Researcher: The target is a polyhydroxyalkanoic acid system protein from Planctomycetia.

Target sequence: MKEKPLNPLEVRLPHNLGVDGAHQKIDAAITRARAQYEPQVGPIHANWDTEDQLSVQFSAMGMQFKSAVEVLPTELVIQIELPAMASMFAGKIREGIEQQVGALIKA

Starting minibinder: MSAEEFVKETAELLDKLVKSTSPEERKVLMDKVEDLYAAWRESGEELTPEQMKILDEKMAVPLGSVINFFAFMLNN

A model of the two together, with the target as the first chain:
């Protein structure tokens, strides 16, 4: 259904955890996000489509987001389908994530 | 919908959205913003830099929430 974004926002984050280590860290992060965010914003839908690819749907401040995370040996590739108006701010979102996250290298 | 009307009405909705504590109300308000966005896009009008700055300021908190989600998730 939502297959139209020509240019989803893409963020690449280096890591040195290996595919299995990154997978486990992301699972823990999803569990923690559900505990802290779902009471406020509603369900977080997160499903591993393959061992290396995660689909995430979540809400923030009334906006609905679809995201895909691909786990590569030395980086994560995060793609975020922005809802219509948020797409006007894609660069700001990318810069904010890059500045605050930097790299997924903390265990 | 004209660019002027879009920016004015959207700014008002975002002011209410930021003050809201109800996820349901925030979704209703943002859905209205999306409807205004769609109507404005049909007009083909562009935003002036001043109009875009207004939206940028009003969207700071909503966008910060998205950024914080990813920062929280990935730094832990």

Modeller: Every structure and outcome here is a computed prediction, not a laboratory measurement.

Researcher: The first variant changes binder valine 33 to arginine and leucine 74 to phenylalanine. What happens?

Modeller: Val33 rests against target Met85, and Leu74 against target Val101. The variant scores below the starting design, which remains the current lead. Arg33 adds a hydrogen bond to the target's Met61 backbone, and Phe74 also reaches target Ile26, Leu76 and Ile105. However, binder Leu17 and Arg26 lose Met61, which may outweigh those gains.

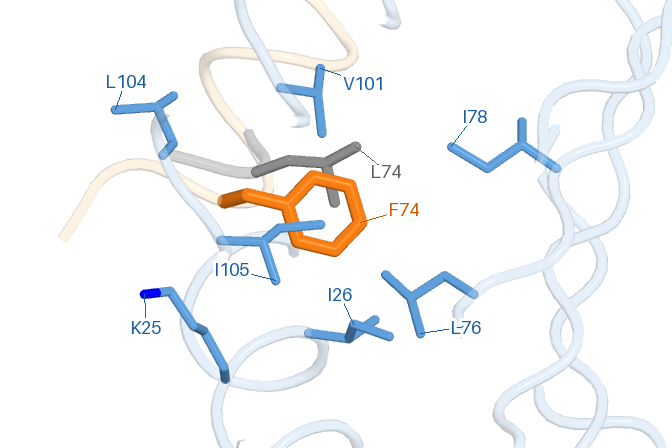
Leucine 74 (gray) to phenylalanine (orange), with target residues including Ile26, Leu76, Val101 and Ile105 in blue. Dashes in these pictures mark polar contacts in a single prediction; the text goes by what most predictions agree on, which may be fewer bonds.

Researcher: What about binder glutamate 34 to valine?

Modeller: Glu34 only grazes target Pro83 and Ala84. Predicted affinity falls. Val34 finds no lasting partner, and binder Thr10 and Leu55 lose target Met85, so a nonpolar side chain may suit this target loop less well than glutamate.

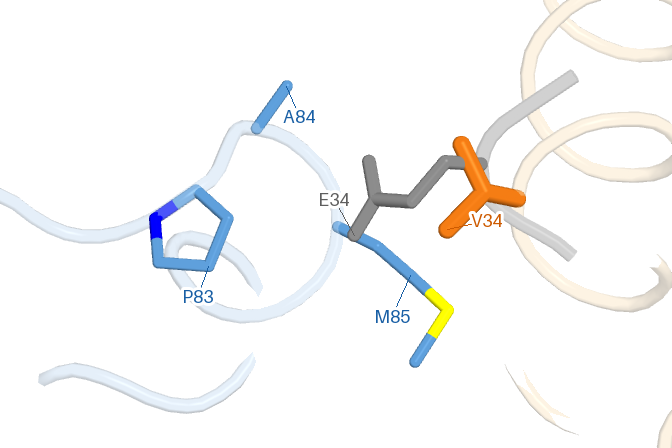
Glutamate 34 to valine, beside target Pro83, Ala84 and Met85.

Researcher: And binder tyrosine 37 to glutamate with phenylalanine 72 to lysine?

Modeller: The tyrosine touches target Ala84, Met85 and Met88, while Phe72 meets target Arg32, Gln36 and Tyr37. The modelled interface deteriorates. Glu37 keeps only Met85 and Lys72 only the target tyrosine, suggesting that charge is a poor match for one or both surfaces.

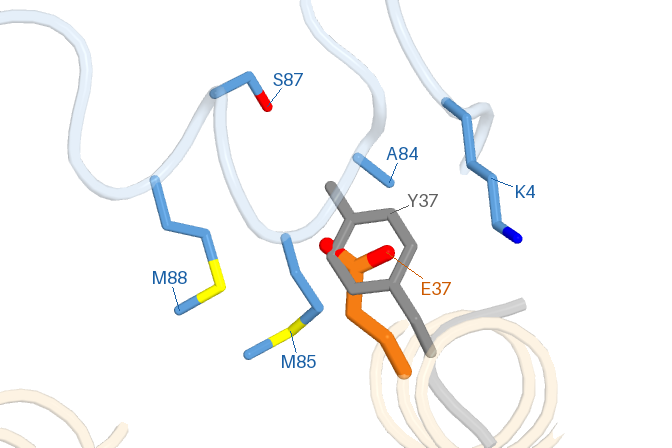
Tyrosine 37 to glutamate, near target Ala84, Met85 and Met88.

Researcher: Suppose the binder changes tyrosine 37 to histidine and valine 66 to leucine?

Modeller: The tyrosine lies over target Ala84, Met85 and Met88, and Val66 touches target Phe65. This scores about level with the current lead, so it isn't kept. His37 preserves those contacts, while Leu66 adds target Phe58 and Ile93. The replacements may both be tolerated, or may offset each other.

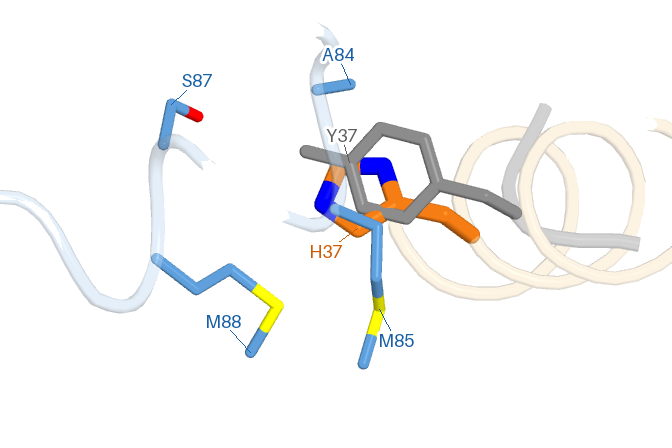
Tyrosine 37 to histidine, with target Ala84, Met85 and Met88.

Researcher: How do binder phenylalanine 70 to valine and asparagine 75 to glutamate fare?

Modeller: In the third helix, Phe70 sits among target Phe58, Ile80 and Ile97, and Asn75 hydrogen-bonds to the target's Gln100 backbone. The variant is predicted to bind worse. Val70 hardly reaches the target, and Glu75 trades the bond for contact with target Leu104. An underfilled hydrophobic pocket or the missing hydrogen-bond donor could be responsible.

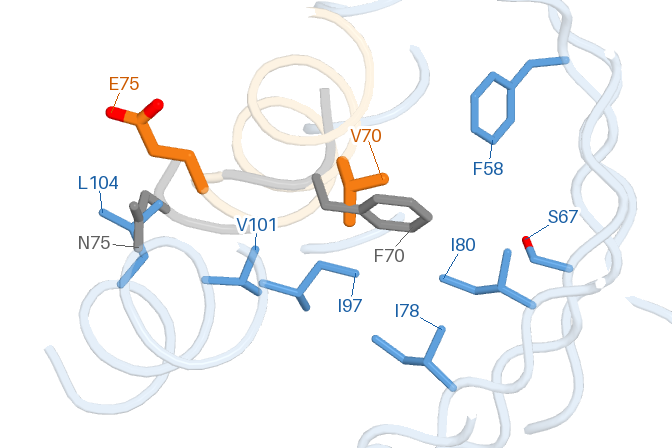
Phenylalanine 70 to valine and asparagine 75 to glutamate, with target Phe58, Ile80, Ile97 and Leu104.

Researcher: What follows from binder threonine 10 to tyrosine and phenylalanine 72 to asparagine?

Modeller: Thr10, in the first helix, touches target Met85, and Phe72 covers target Arg32, Gln36 and Tyr37. Predicted affinity falls. The binder shifts, with Tyr10 hydrogen-bonding to the Met85 backbone and Asn72 making only a backbone bond to Arg32. Binder Leu55 and Met59 leave Met85, and the new bonds probably don't repay the disturbed packing.

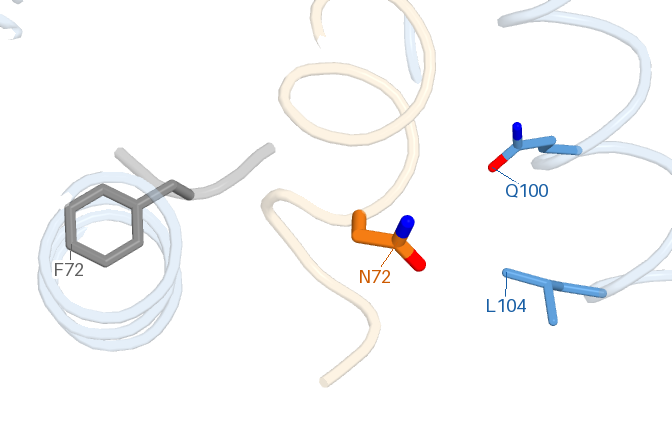
Phenylalanine 72 to asparagine, with target Gln100 and Leu104 and the old binder overlaid on the new pose.

Researcher: And binder aspartate 56 to glutamine alone?

Modeller: Asp56 forms a salt bridge with target Lys92. Predicted affinity is essentially unchanged, and the aspartate stays. Gln56 lies against target Phe89 and Lys92, so the charge pairing appears replaceable.

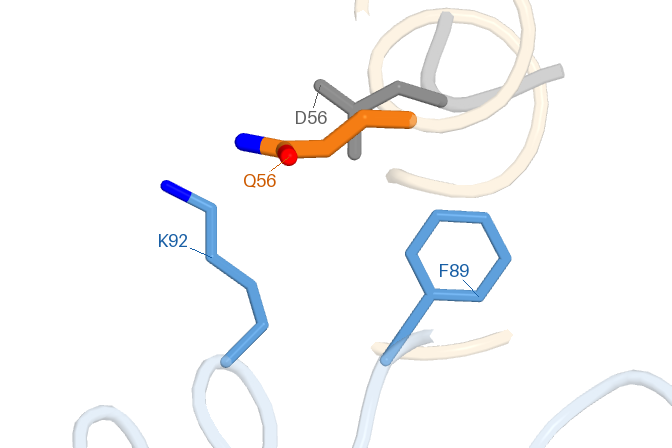
Aspartate 56 to glutamine, beside target Phe89 and Lys92.

Researcher: What about binder phenylalanine 6 to leucine with proline 62 to tryptophan?

Modeller: Phe6 brushes target Met85, and Pro62 sits against target Met61. The variant scores far below the current lead. No reliable bound arrangement emerges, so contacts can't explain it, though tryptophan may be too bulky beside that loop.

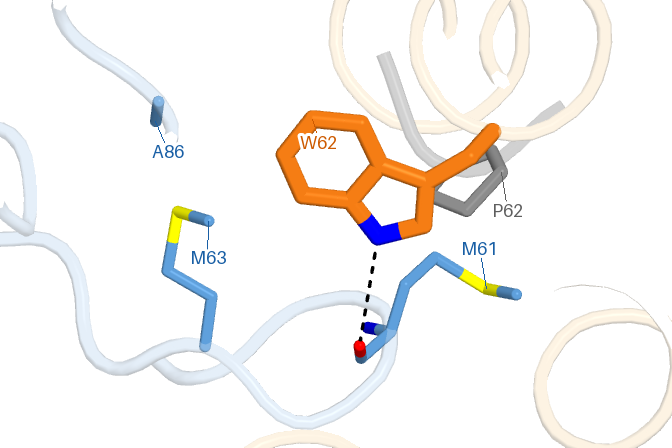
Proline 62 to tryptophan, with target Met61, Met63 and Ala86.

Researcher: What do binder arginine 26 to alanine and glutamate 34 to methionine do?

Modeller: Both sit in the second helix, Arg26 against target Met61 and Glu34 just within reach of target Pro83 and Ala84. The modelled interface deteriorates. Ala26 nearly loses Met61, while Met34 settles against target Met63, Pro83 and Met85. That extra contact may not make up for removing arginine's long chain or glutamate's polar tip.

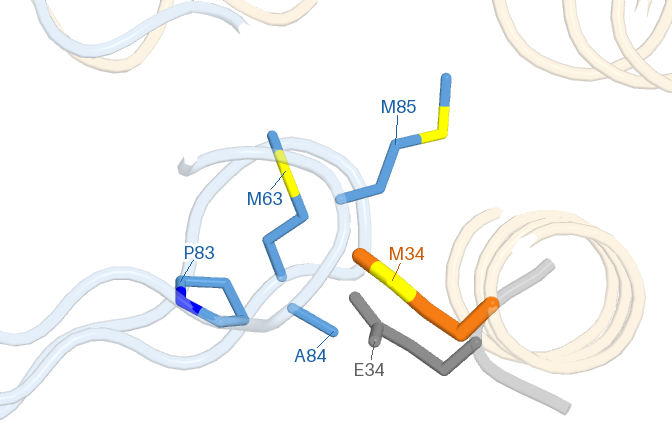
Glutamate 34 to methionine, with target Met63, Pro83, Ala84 and Met85.

Researcher: And binder leucine 14 to glutamate with leucine 55 to glycine?

Modeller: Both leucines meet target Met85, Leu14 only faintly. Predicted affinity falls sharply, and the binder's placement becomes uncertain. A charge at a hydrophobic position or a flexible glycine within a helix could undermine the binder's fold.

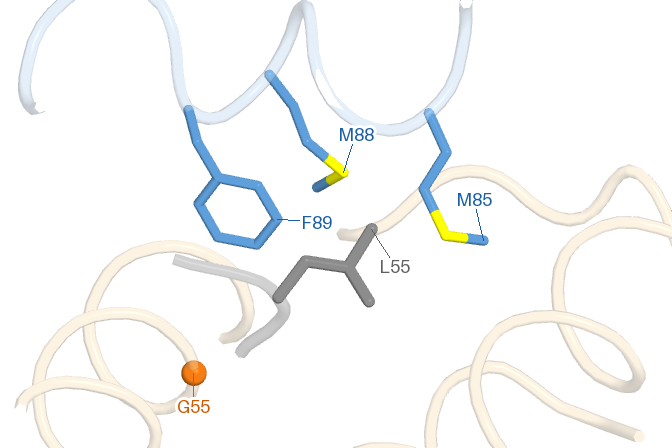
Leucine 55 to glycine, near target Met85, Met88 and Phe89.

Researcher: How about binder tyrosine 37 to tryptophan and asparagine 75 to aspartate?

Modeller: The tyrosine covers target Ala84, Met85 and Met88, and Asn75 bonds to the target's Gln100 backbone. This variant is predicted to bind worse. Trp37 keeps the same partners, but Asp75 loses the bond and touches target Leu104, as glutamate did. Neither carboxylate can donate a hydrogen bond, which suggests the amide matters, although no variant changes it alone.

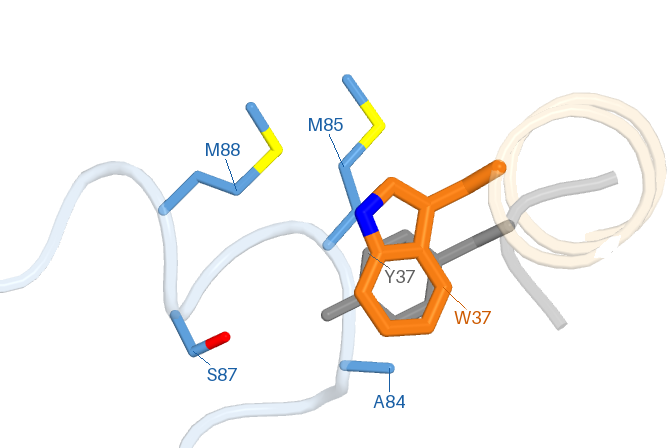
Tyrosine 37 to tryptophan, with target Ala84, Met85 and Met88.

Researcher: What happens with binder leucine 63 to phenylalanine?

Modeller: Leu63, midway along the third helix, rests on target Phe89 and Ile93. The modelled interface deteriorates greatly. Phe63 keeps both and adds target Met63 and Ala86, but binder Ile67 loses Ile93, and binder Thr10 and Leu55 lose target Met85. The ring may wedge apart surfaces that leucine lets close.

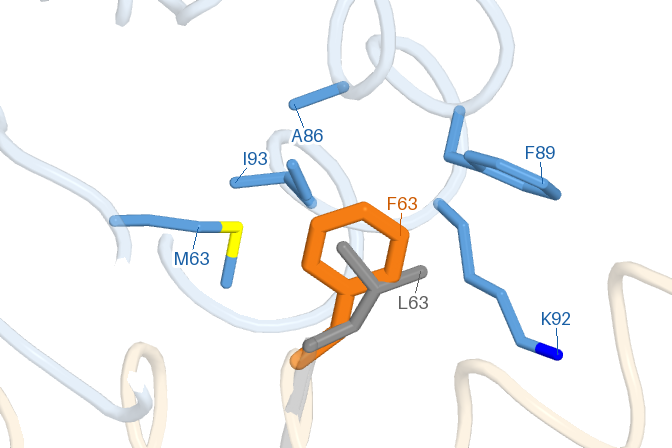
Leucine 63 to phenylalanine, among target Met63, Ala86, Phe89 and Ile93.

Researcher: And binder phenylalanine 70 to tryptophan?

Modeller: Phe70 occupies the pocket lined by target Phe58, Ile80 and Ile97. Predicted affinity rises, and this becomes the current lead. Trp70 retains those partners and extends to Val56, Ser67, Val69 and Ile78 on the target's strands. The larger ring probably fills spare room, consistent with valine hardly reaching the pocket walls.

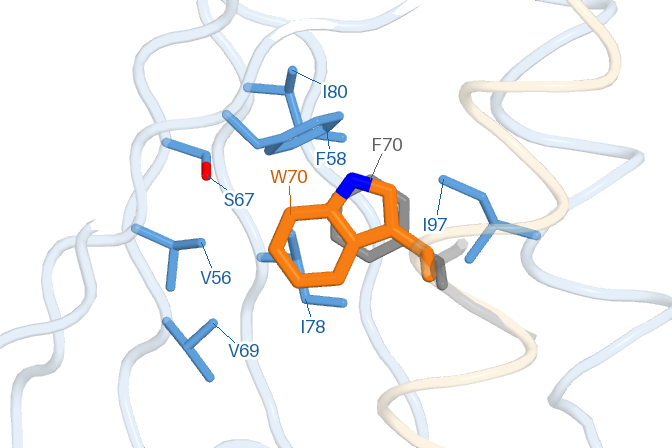
Phenylalanine 70 to tryptophan, with target Val56, Phe58, Ser67, Val69, Ile78, Ile80 and Ile97.

Researcher: With Trp70 in place, what about binder arginine 26 to histidine and phenylalanine 72 to valine?

Modeller: Arg26 touches target Met61, and Phe72 now spans target Arg32, Ala33, Gln36 and Tyr37. The variant scores above the current lead, so both replacements carry forward. His26 keeps Met61, joined by binder Val61 and Ser65. Val72 touches only target Tyr37, which gains a hydrogen bond from binder Asn68. A compact side chain may let the helix settle closer, but neither replacement can be credited alone.

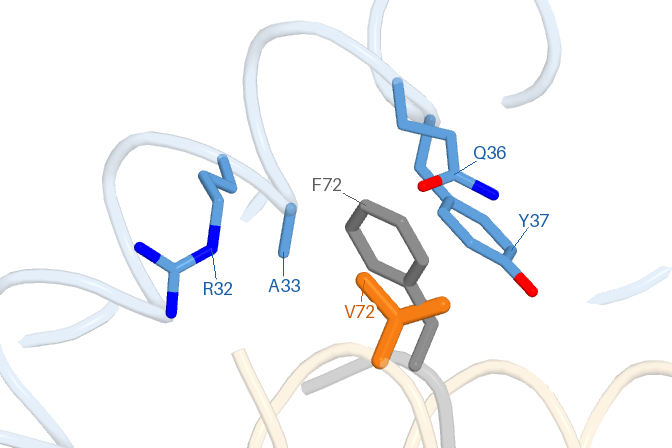
Phenylalanine 72 to valine, beside target Arg32, Ala33, Gln36 and Tyr37.

Researcher: How do binder leucine 17 to serine and valine 33 to phenylalanine fare?

Modeller: Leu17 lies against target Met61, and Val33 against target Met85. The variant is predicted to bind far worse. Ser17 hydrogen-bonds to the Met61 backbone and Phe33 adds target Ala84, but binder Glu34 loses a bond to the Met85 backbone that appeared with Trp70. Lost hydrophobic cover on one target loop or crowding at the other could explain it.

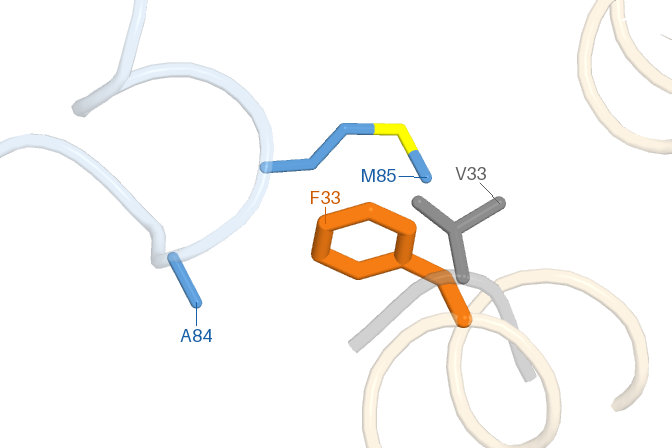
Valine 33 to phenylalanine, with target Ala84 and Met85 and the old binder overlaid on the new pose.

Researcher: And binder valine 72 to leucine with leucine 74 to methionine?

Modeller: Val72 touches target Tyr37, and Leu74 meets target Leu76 and Val101. This scores below the current lead. Both new residues keep those partners, and Leu72 adds a backbone hydrogen bond to target Arg32, so the contacts don't explain the result.

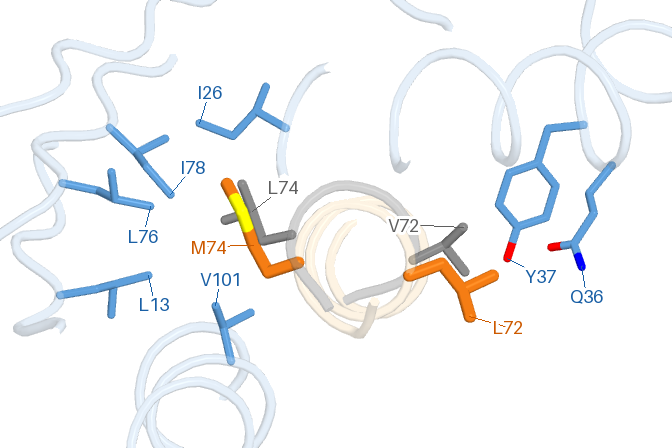
Leucine 74 to methionine and valine 72 to leucine, with target Tyr37, Leu76 and Val101.

Researcher: What about binder histidine 26 to arginine and tyrosine 37 to threonine?

Modeller: His26 rests on target Met61, and the tyrosine on target Ala84, Met85 and Met88. The modelled interface improves, and both replacements are kept. The restored Arg26 still touches Met61, and Thr37 touches only Ala84. Binder Glu34 now lies against target Pro83 and Ala84 and bonds to the Ala84 backbone. Removing the ring may let that loop approach, though the arginine could also contribute.

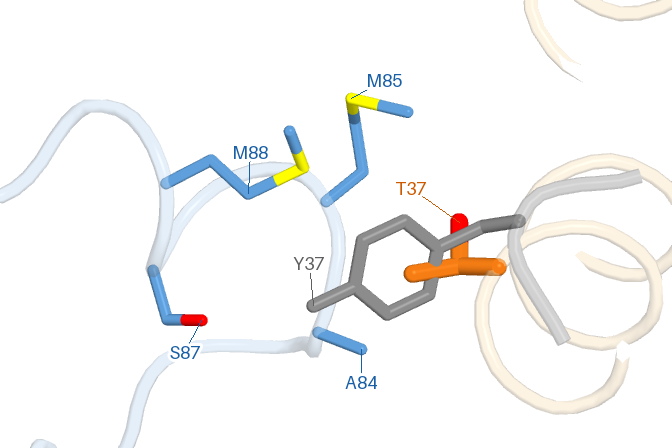
Tyrosine 37 to threonine, near target Ala84, Met85 and Met88.

Researcher: Which design is best overall?

Modeller: That last variant, which scores far above the start and has a confidently predicted interface. Its net replacements are tyrosine 37 to threonine, phenylalanine 70 to tryptophan and phenylalanine 72 to valine.

Final sequence: MSAEEFVKETAELLDKLVKSTSPEERKVLMDKVEDLTAAWRESGEELTPEQMKILDEKMAVPLGSVINFWAVMLNN

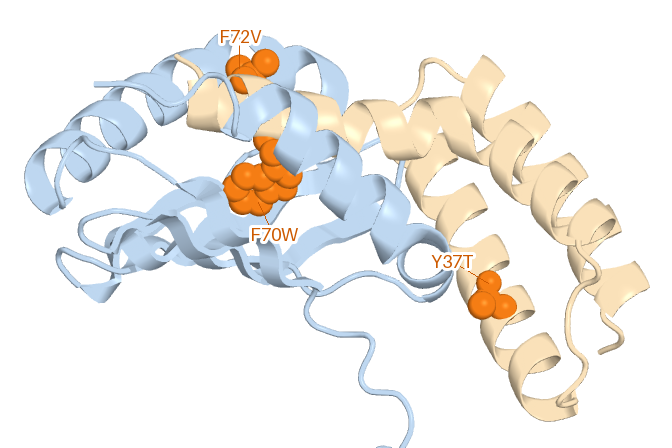
The final complex, with the target pale blue, the binder pale orange and the changed side chains as orange spheres.

Researcher: So what does this target want from a binder?

Modeller: The predictions favor a hydrophobic face on the binder's third helix, carried by Met59, Leu63, Val66, Ile67, Phe69, Leu74 and a large aromatic at 70, where tryptophan is the only replacement shown to help alone. They also favor keeping target Met61 covered by binder Leu17, Arg26 and Pro62, and target Met85 by binder Phe6 and Val33. Binder Glu34 and Asn75 supply hydrogen bonds to the target's backbone, while the Asp56 salt bridge seems optional. Small, uncharged residues appear to suit binder positions 37 and 72.

The clearest things to avoid are phenylalanine at binder position 63 and valine at 34. Paired replacements also argue, less directly, against bulk at 33 or 62, charge at 37 or 72, an acid at 75, and giving up the leucines at 14, 17 or 55.